# Side-chain changes in a minibinder against a HicB antitoxin

An aspartate, wedged between a leucine and a tyrosine, placed a negative charge at the end of a hydrophobic stretch of target strand. That target was a HicB family antitoxin from a Ruminococcus toxin-antitoxin system, and its partner was an 83-residue minibinder. All structures and binding outcomes here were computed, and none was measured.

Target sequence: MAKTIYTQFDEMVNYDNIVIVGVKPIFEEDENDEGKVSVLLDYEMFGRDVTGMEIPFGLYSTREEAEKAVKALHEWFSNQAYAVYEVPKPEGADT

Starting binder: SLADMFRLDSVEFSPLRRLDERRYEGIATVRATVLGRPRVRVFVVEGTLEPDDDGILFQNMDGIAKNGDPVTFYIKASKLDLQ

The two are predicted to dock like this:
């Protein structure tokens, strides 16, 4: 009955408690006496639970990869399978 | 804490190669922490030192952000090794 998401961070997340799955860019910014920096580092696939807490599912270097992961999760839900869904690792991570 | 999960640890520039009168090119190496994990990103960057500016605005030249999202570095010229 309950379905589980196994995240890139080795966490097991109860799917029944997730109300939104999305993608957001991760920027880091800094300003000091050398200058001002804004760097896009990753795209985060995340879920938001019923309490409003965001739970990171995975990190990808491109928006396309993160969006593909969201689509793959949707396809898993559509199959109605009793299984643990493993959030895909980024392409090229093993090479 | 949030700072333990997300922070910019360092940004280092190679010596910058002069392309013409005001343009410079080089390598920016960014070290950061994202969701508690170390990340290293390397960018080929190009920027221009305008006569009235005290720094260079660099933009990503090599397309590491595949979807076209740029990275931006504004660095004081006094902090750079300009060739």
């Amino acid at each position: 009955m309950a379905k589980t998401i196994y995240t890139q961070f080795d966490e097991m997340v109860n799917y029944d408690n997730i109300v939104i799955v999305g993608v957001k860019p991760i920027f880091e910014e800094d300003e000091n006496d050398e200058g001002k920096v804004s760097v896009l580092l990753d795209y985060e696939m995340f879920g938001r639970d019923v309490t409003g807490m965001e739970i990171p599912f995975g990190l990808y270097s491109t928006r396309e990869e993160a969006e593909k992961a969201v689509k793959a999760l949707h396809e898993w839900f559509s199959n109605q399978a009793y299984a643990v869904y493993e959030v895909p690792k980024p392409e090229g991570a093993d090479t | 804490s949030l700072a333990d999960m997300f922070r910019l640890d360092s940004v280092e520039f190679s010596p910058l190669r002069r392309l013409d009168e005001r343009r410079y090119e080089g390598i920016a190496t960014v070290r950061a922490t994202v969701l508690g994990r170390p990340r290293v990103r390397v960018f080929v960057v190009e920027g221009t030192l305008e006569p009235d500016d005290d720094g260079i605005l660099f933009q990503n030249m090599d397309g590491i952000a595949k979807n076209g999202d740029p990275v931006t570095f504004y660095i004081k010229a006094s902090k750079l090794d300009l060739q």

In the starting model, the binder's sixth strand paired with the target backbone at Glu34, Lys36 and Ser38. Hydrophobic side chains covered target Val37, Val39 and Leu41, while two binder arginines met the aspartate, target Asp42.

Each candidate was made from, and compared with, the baseline, meaning the best design so far. Residues below belong to the binder unless assigned to the target.

## Aspartate in place of Asn67, valine in place of Ile75

Together these mutations made predicted binding far weaker. Asn67, in a loop, had hydrogen-bonded to target Tyr43, while Ile75 had only grazed the target. The candidate could not be placed reliably, so neither mutation could be singled out.

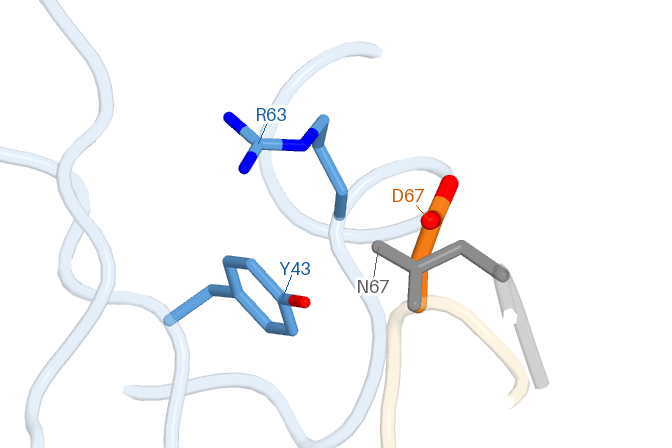
Aspartate (orange) in place of Asn67 (gray), overlaid on the baseline pose, with target Tyr43 and Arg63 (blue). Only one of the repeated predictions is pictured each time, with dashes for its possible hydrogen bonds; a bond that most other predictions lack is treated as absent in the text.

## Valine in place of Glu25, arginine in place of Leu35

Predicted binding was weaker with this pair, and no dependable pose emerged. Glu25 had made no lasting contact, but Leu35 had nestled among target Phe9, Glu44, Pro56 and Leu59. A charged arginine probably suited that mostly hydrophobic patch poorly.

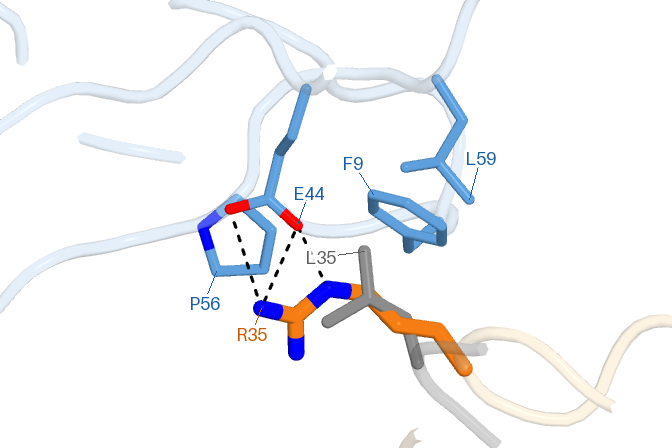
Arginine in place of Leu35, with target Phe9, Glu44, Pro56 and Leu59.

## Threonine in place of Phe6

Threonine at this loop position gave stronger predicted binding, and the candidate became the baseline. Phenylalanine had touched target Ile26 and Glu28, whereas threonine kept only Glu28. Among other shifts, Leu2 reached target Phe9, and Leu8 traded target Asp30 and Val37 for Leu41. The smaller residue may have let its neighbors settle differently.

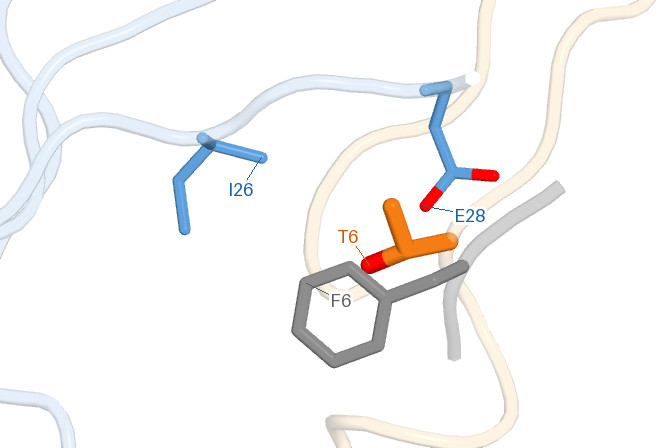
Threonine in place of Phe6, with target Ile26 and Glu28.

## Serine in place of Glu12, tyrosine in place of Val34

This candidate was predicted to bind more weakly. Position 12 had no steady contact in either form. On the third strand, Val34 had rested against target Leu41, Asp42 and Leu59. Tyrosine reached target Ile26 and hydrogen-bonded to target Glu44 but left Leu41 and Asp42, apparently a poor exchange.

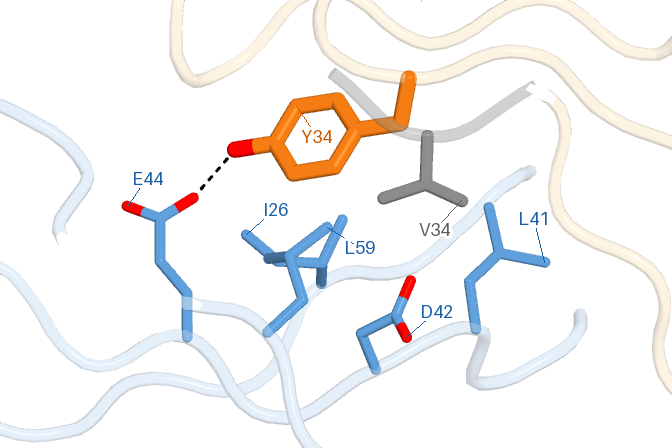
Tyrosine in place of Val34, with target Ile26, Leu41, Asp42, Glu44 and Leu59.

## Histidine in place of Thr72

Histidine left predicted binding about the same and was not kept. Both residues hydrogen-bonded to target Ser38 backbone to backbone, an interaction that needs no particular side chain.

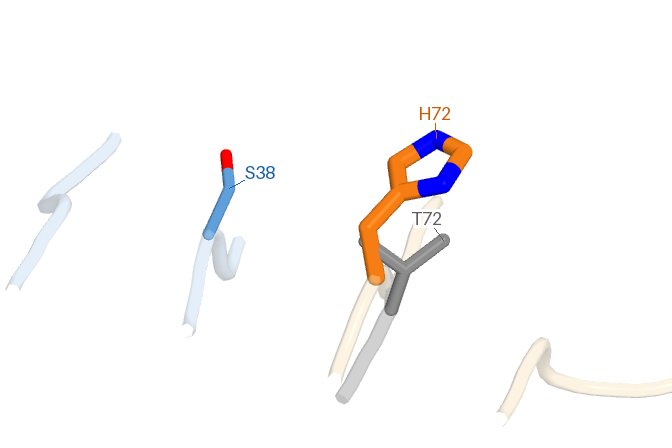
Histidine in place of Thr72, with target Ser38.

## Tryptophan in place of Val30, leucine in place of Thr72

Far weaker predicted binding followed these mutations, with no reliable pose. Val30 had lain against target Val39, where tryptophan may have been too bulky. Position 72 had already accepted histidine beside target Ser38, although leucine's own effect remained unknown.

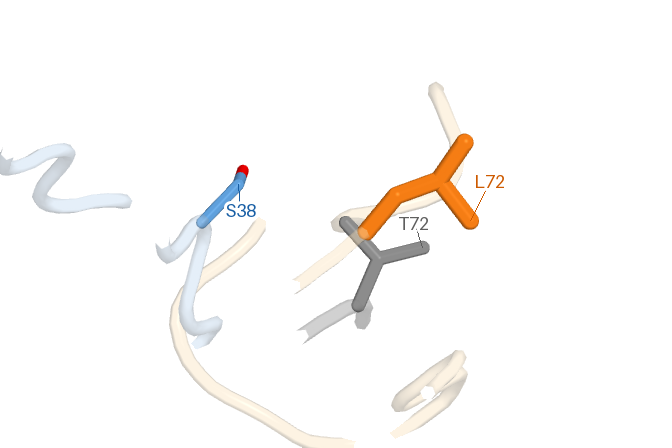
Leucine in place of Thr72, overlaid on the baseline pose, with target Ser38.

## Asparagine in place of Leu8, leucine in place of Val71

The pair made predicted binding far weaker and left the pose uncertain. Leu8 had contacted target Glu28 and Leu41, and Val71 had contacted target Val39. Lost hydrophobic surface at the first position and added bulk at the second could both have contributed.

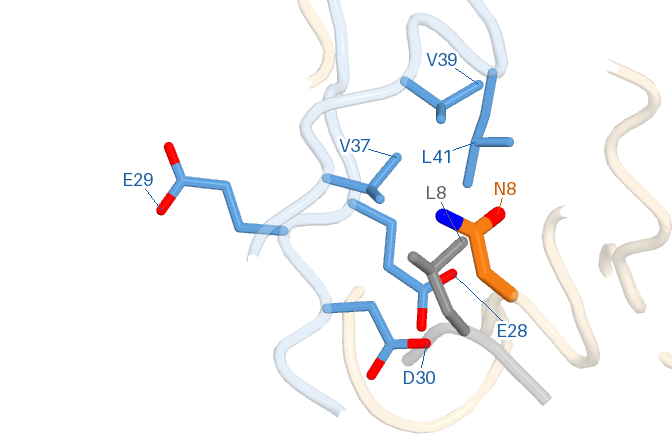
Asparagine in place of Leu8, with target residues including Glu28, Val37 and Leu41.

## Lysine in place of Arg39

Predicted binding was essentially unchanged with lysine, so arginine stayed. Lysine preserved the salt bridge from the fourth strand to target Asp42, suggesting that either positive side chain could serve.

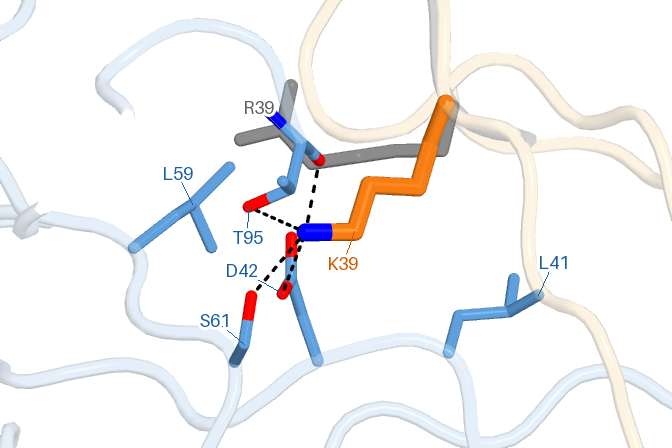
Lysine in place of Arg39, with target Asp42 and nearby residues.

## Arginine in place of Leu35, tyrosine in place of Arg39

With both mutations, predicted binding was far weaker, and the complex could not be modelled confidently. One removed the leucine beside target Phe9, Pro56 and Leu59, and the other removed a charge paired with target Asp42. Either loss could have mattered.

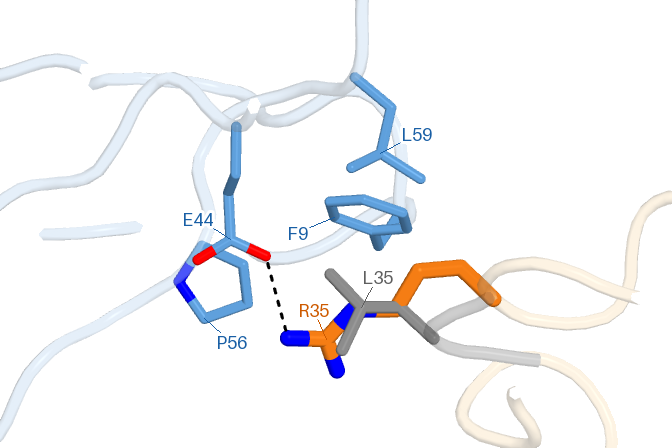
Arginine in place of Leu35, with target Phe9, Glu44, Pro56 and Leu59.

## Tryptophan in place of Arg41

This single mutation greatly weakened predicted binding. From the fourth strand, arginine had formed a salt bridge with target Asp42 and a hydrogen bond to the backbone of target Leu41. Tryptophan still touched that leucine but made neither bond. Leu8, Val30 and Val34 each lost a contact too, suggesting that the rigid ring disturbed nearby packing.

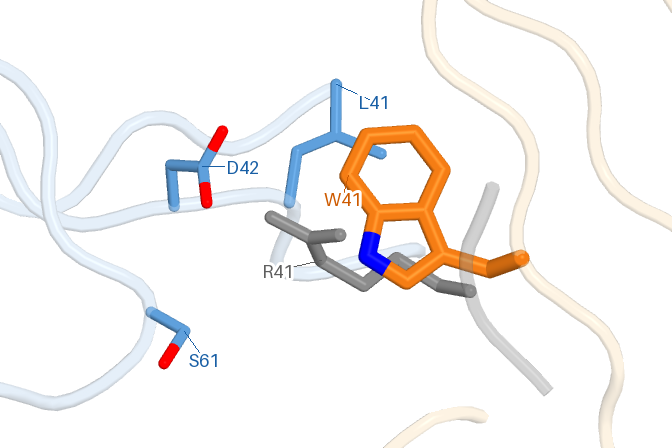
Tryptophan in place of Arg41, with target Leu41, Asp42 and Ser61.

## Proline in place of Thr6

Proline weakened predicted binding. It touched target Ile26 instead of Glu28, while Leu2 lost target Phe9 and Arg41 lost its salt bridge. Proline's restricted backbone may have prevented the loop arrangement that threonine allowed.

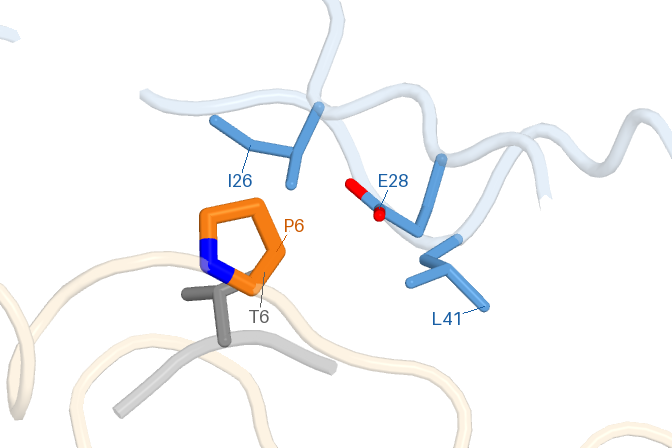
Proline in place of Thr6, with target Ile26, Glu28 and Leu41.

## Lysine in place of Leu8, valine in place of Ile75

Predicted binding became far weaker, and no trustworthy pose was found. Lysine put a charge where leucine had met target Glu28 and Leu41. That seemed a likelier cause than shortening the lightly engaged Ile75, but valine was never tested there alone.

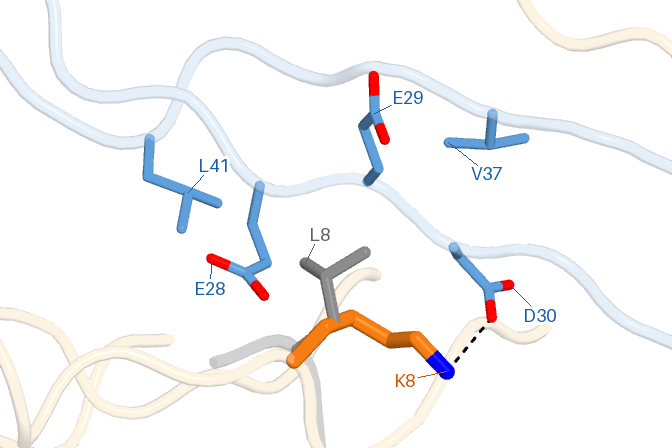
Lysine in place of Leu8, with target residues including Glu28, Val37 and Leu41.

## Alanine in place of Val71

Alanine strengthened predicted binding and was carried forward. It kept valine's contact with target Val39. Val34 gained target Ile26, and Arg41 and Asn67 gained hydrogen bonds to the target backbone at Leu40 and Ser61, respectively, although Arg41 lost its salt bridge. A smaller side chain may have let the sixth strand sit more snugly.

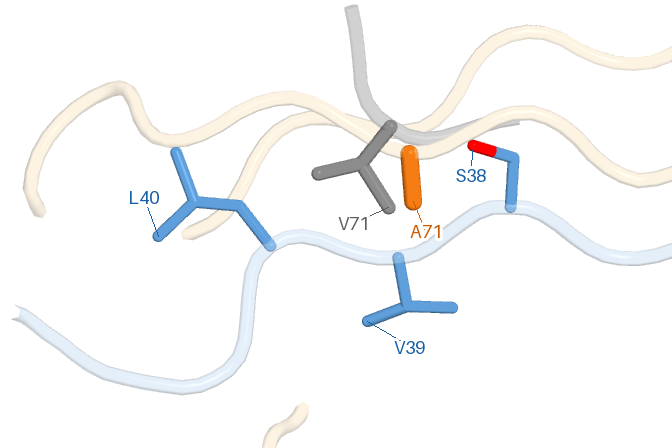
Alanine in place of Val71, with target Ser38, Val39 and Leu40.

## Glutamate in place of Pro51, asparagine in place of Asp69

Predicted binding was stronger, and both mutations entered the baseline. Position 51 had no persistent contact before or after. Position 69 stayed against target Leu40 but switched its hydrogen bond from target Tyr43 to the backbone of target Ser61, and Arg41 regained its salt bridge. Removing a negative charge facing an acidic target may have helped, though the two mutations were not separated.

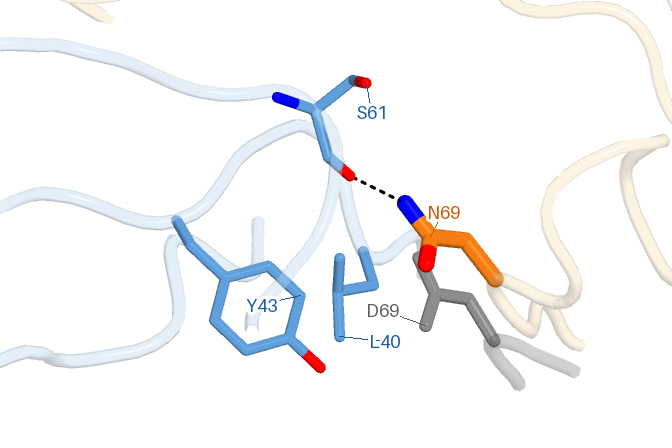
Asparagine in place of Asp69, with target Leu40, Tyr43 and Ser61.

## Isoleucine in place of Val34, leucine in place of Ala71

These two larger side chains gave far weaker predicted binding. Position 34 lost target Ile26 but kept its other partners. Leu71 still touched target Val39, whereas Val30 no longer did, hinting at crowding.

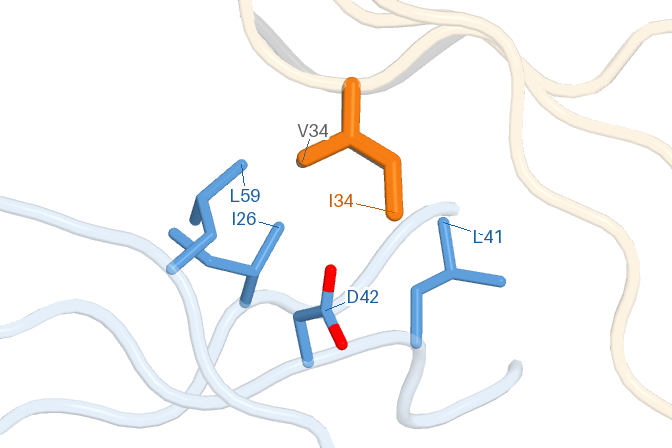
Isoleucine in place of Val34, with target Ile26, Leu41, Asp42 and Leu59.

## Leucine in place of Ile75

The mutation made little difference to predicted binding and was not retained. Isoleucine had brushed target residues 34 to 37, and leucine rested on target Gly35. The exact branching here seemed unimportant.

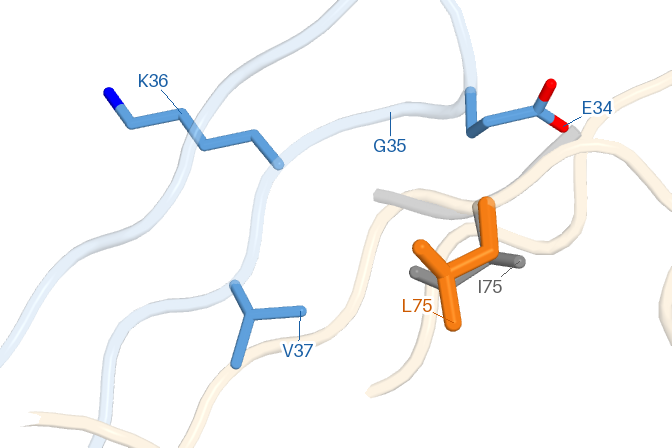
Leucine in place of Ile75, with target Glu34, Gly35, Lys36 and Val37.

## Aspartate in place of Leu8, alanine in place of Arg39

This combination was predicted to bind far more weakly. Position 8 lost target Glu28, Val37 and Leu41, and position 39 lost its salt bridge to target Asp42. Asp9 also came near target Glu28, probably adding repulsion to the two losses.

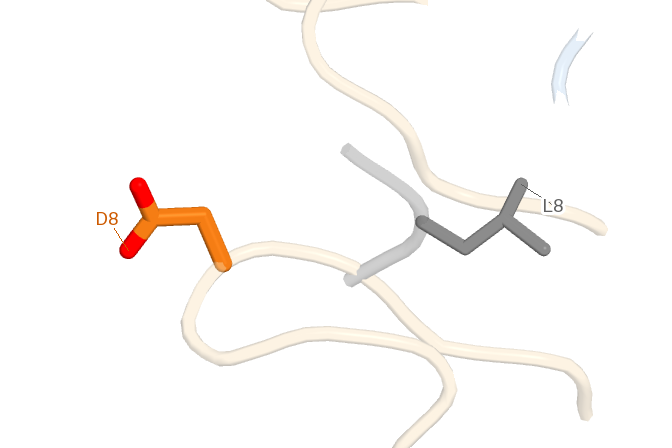
Aspartate in place of Leu8, with the baseline binder overlaid on the new pose and no target residue near enough to draw.

## Leucine in place of Ala71

Leucine alone made predicted binding far weaker. Like alanine it contacted target Val39, but Val30 again lost that partner. This supported crowding as the explanation, and suggested that Leu71 had also burdened both earlier candidates that carried it.

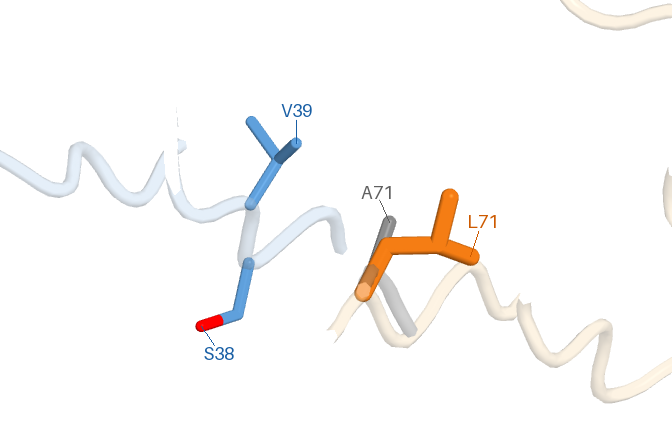
Leucine in place of Ala71, with target Ser38 and Val39.

## The resulting design and the target's preferences

The best design carried threonine in place of Phe6, glutamate in place of Pro51, asparagine in place of Asp69 and alanine in place of Val71. Its predicted binding was far stronger than the starting binder's, and its interface was modelled with confidence.

Final binder: SLADMTRLDSVEFSPLRRLDERRYEGIATVRATVLGRPRVRVFVVEGTLEEDDDGILFQNMDGIAKNGNPATFYIKASKLDLQ

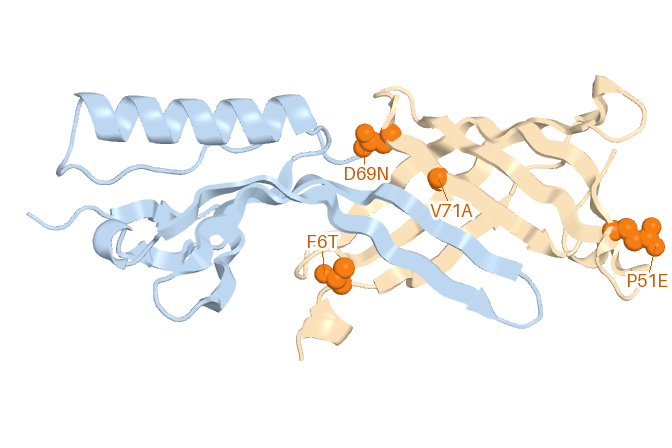
The final complex, with the target pale blue, the binder pale orange and the mutated side chains as orange spheres.

The predictions favored a binder that paired its backbone with the target at positions 70, 72, 74 and 76, and covered target Val37, Val39 and Leu41 with hydrophobic residues, including Leu8, Val30, Val34 and Phe73. Leu35 extended that cover to target Phe9 and Leu59. At position 71 smaller was better, with alanine ahead of valine and leucine far behind alanine.

Around this core, the predictions favored arginine at 41 and either arginine or lysine at 39, both facing target Asp42. Threonine suited position 6, and asparagine at 69 was favored in combination with Glu51. They disfavored proline at 6, tryptophan at 41 and bulk near target Val39. On the less direct evidence of paired mutations, they also disfavored tyrosine at 34 and polar or charged replacements for Leu8 and Leu35.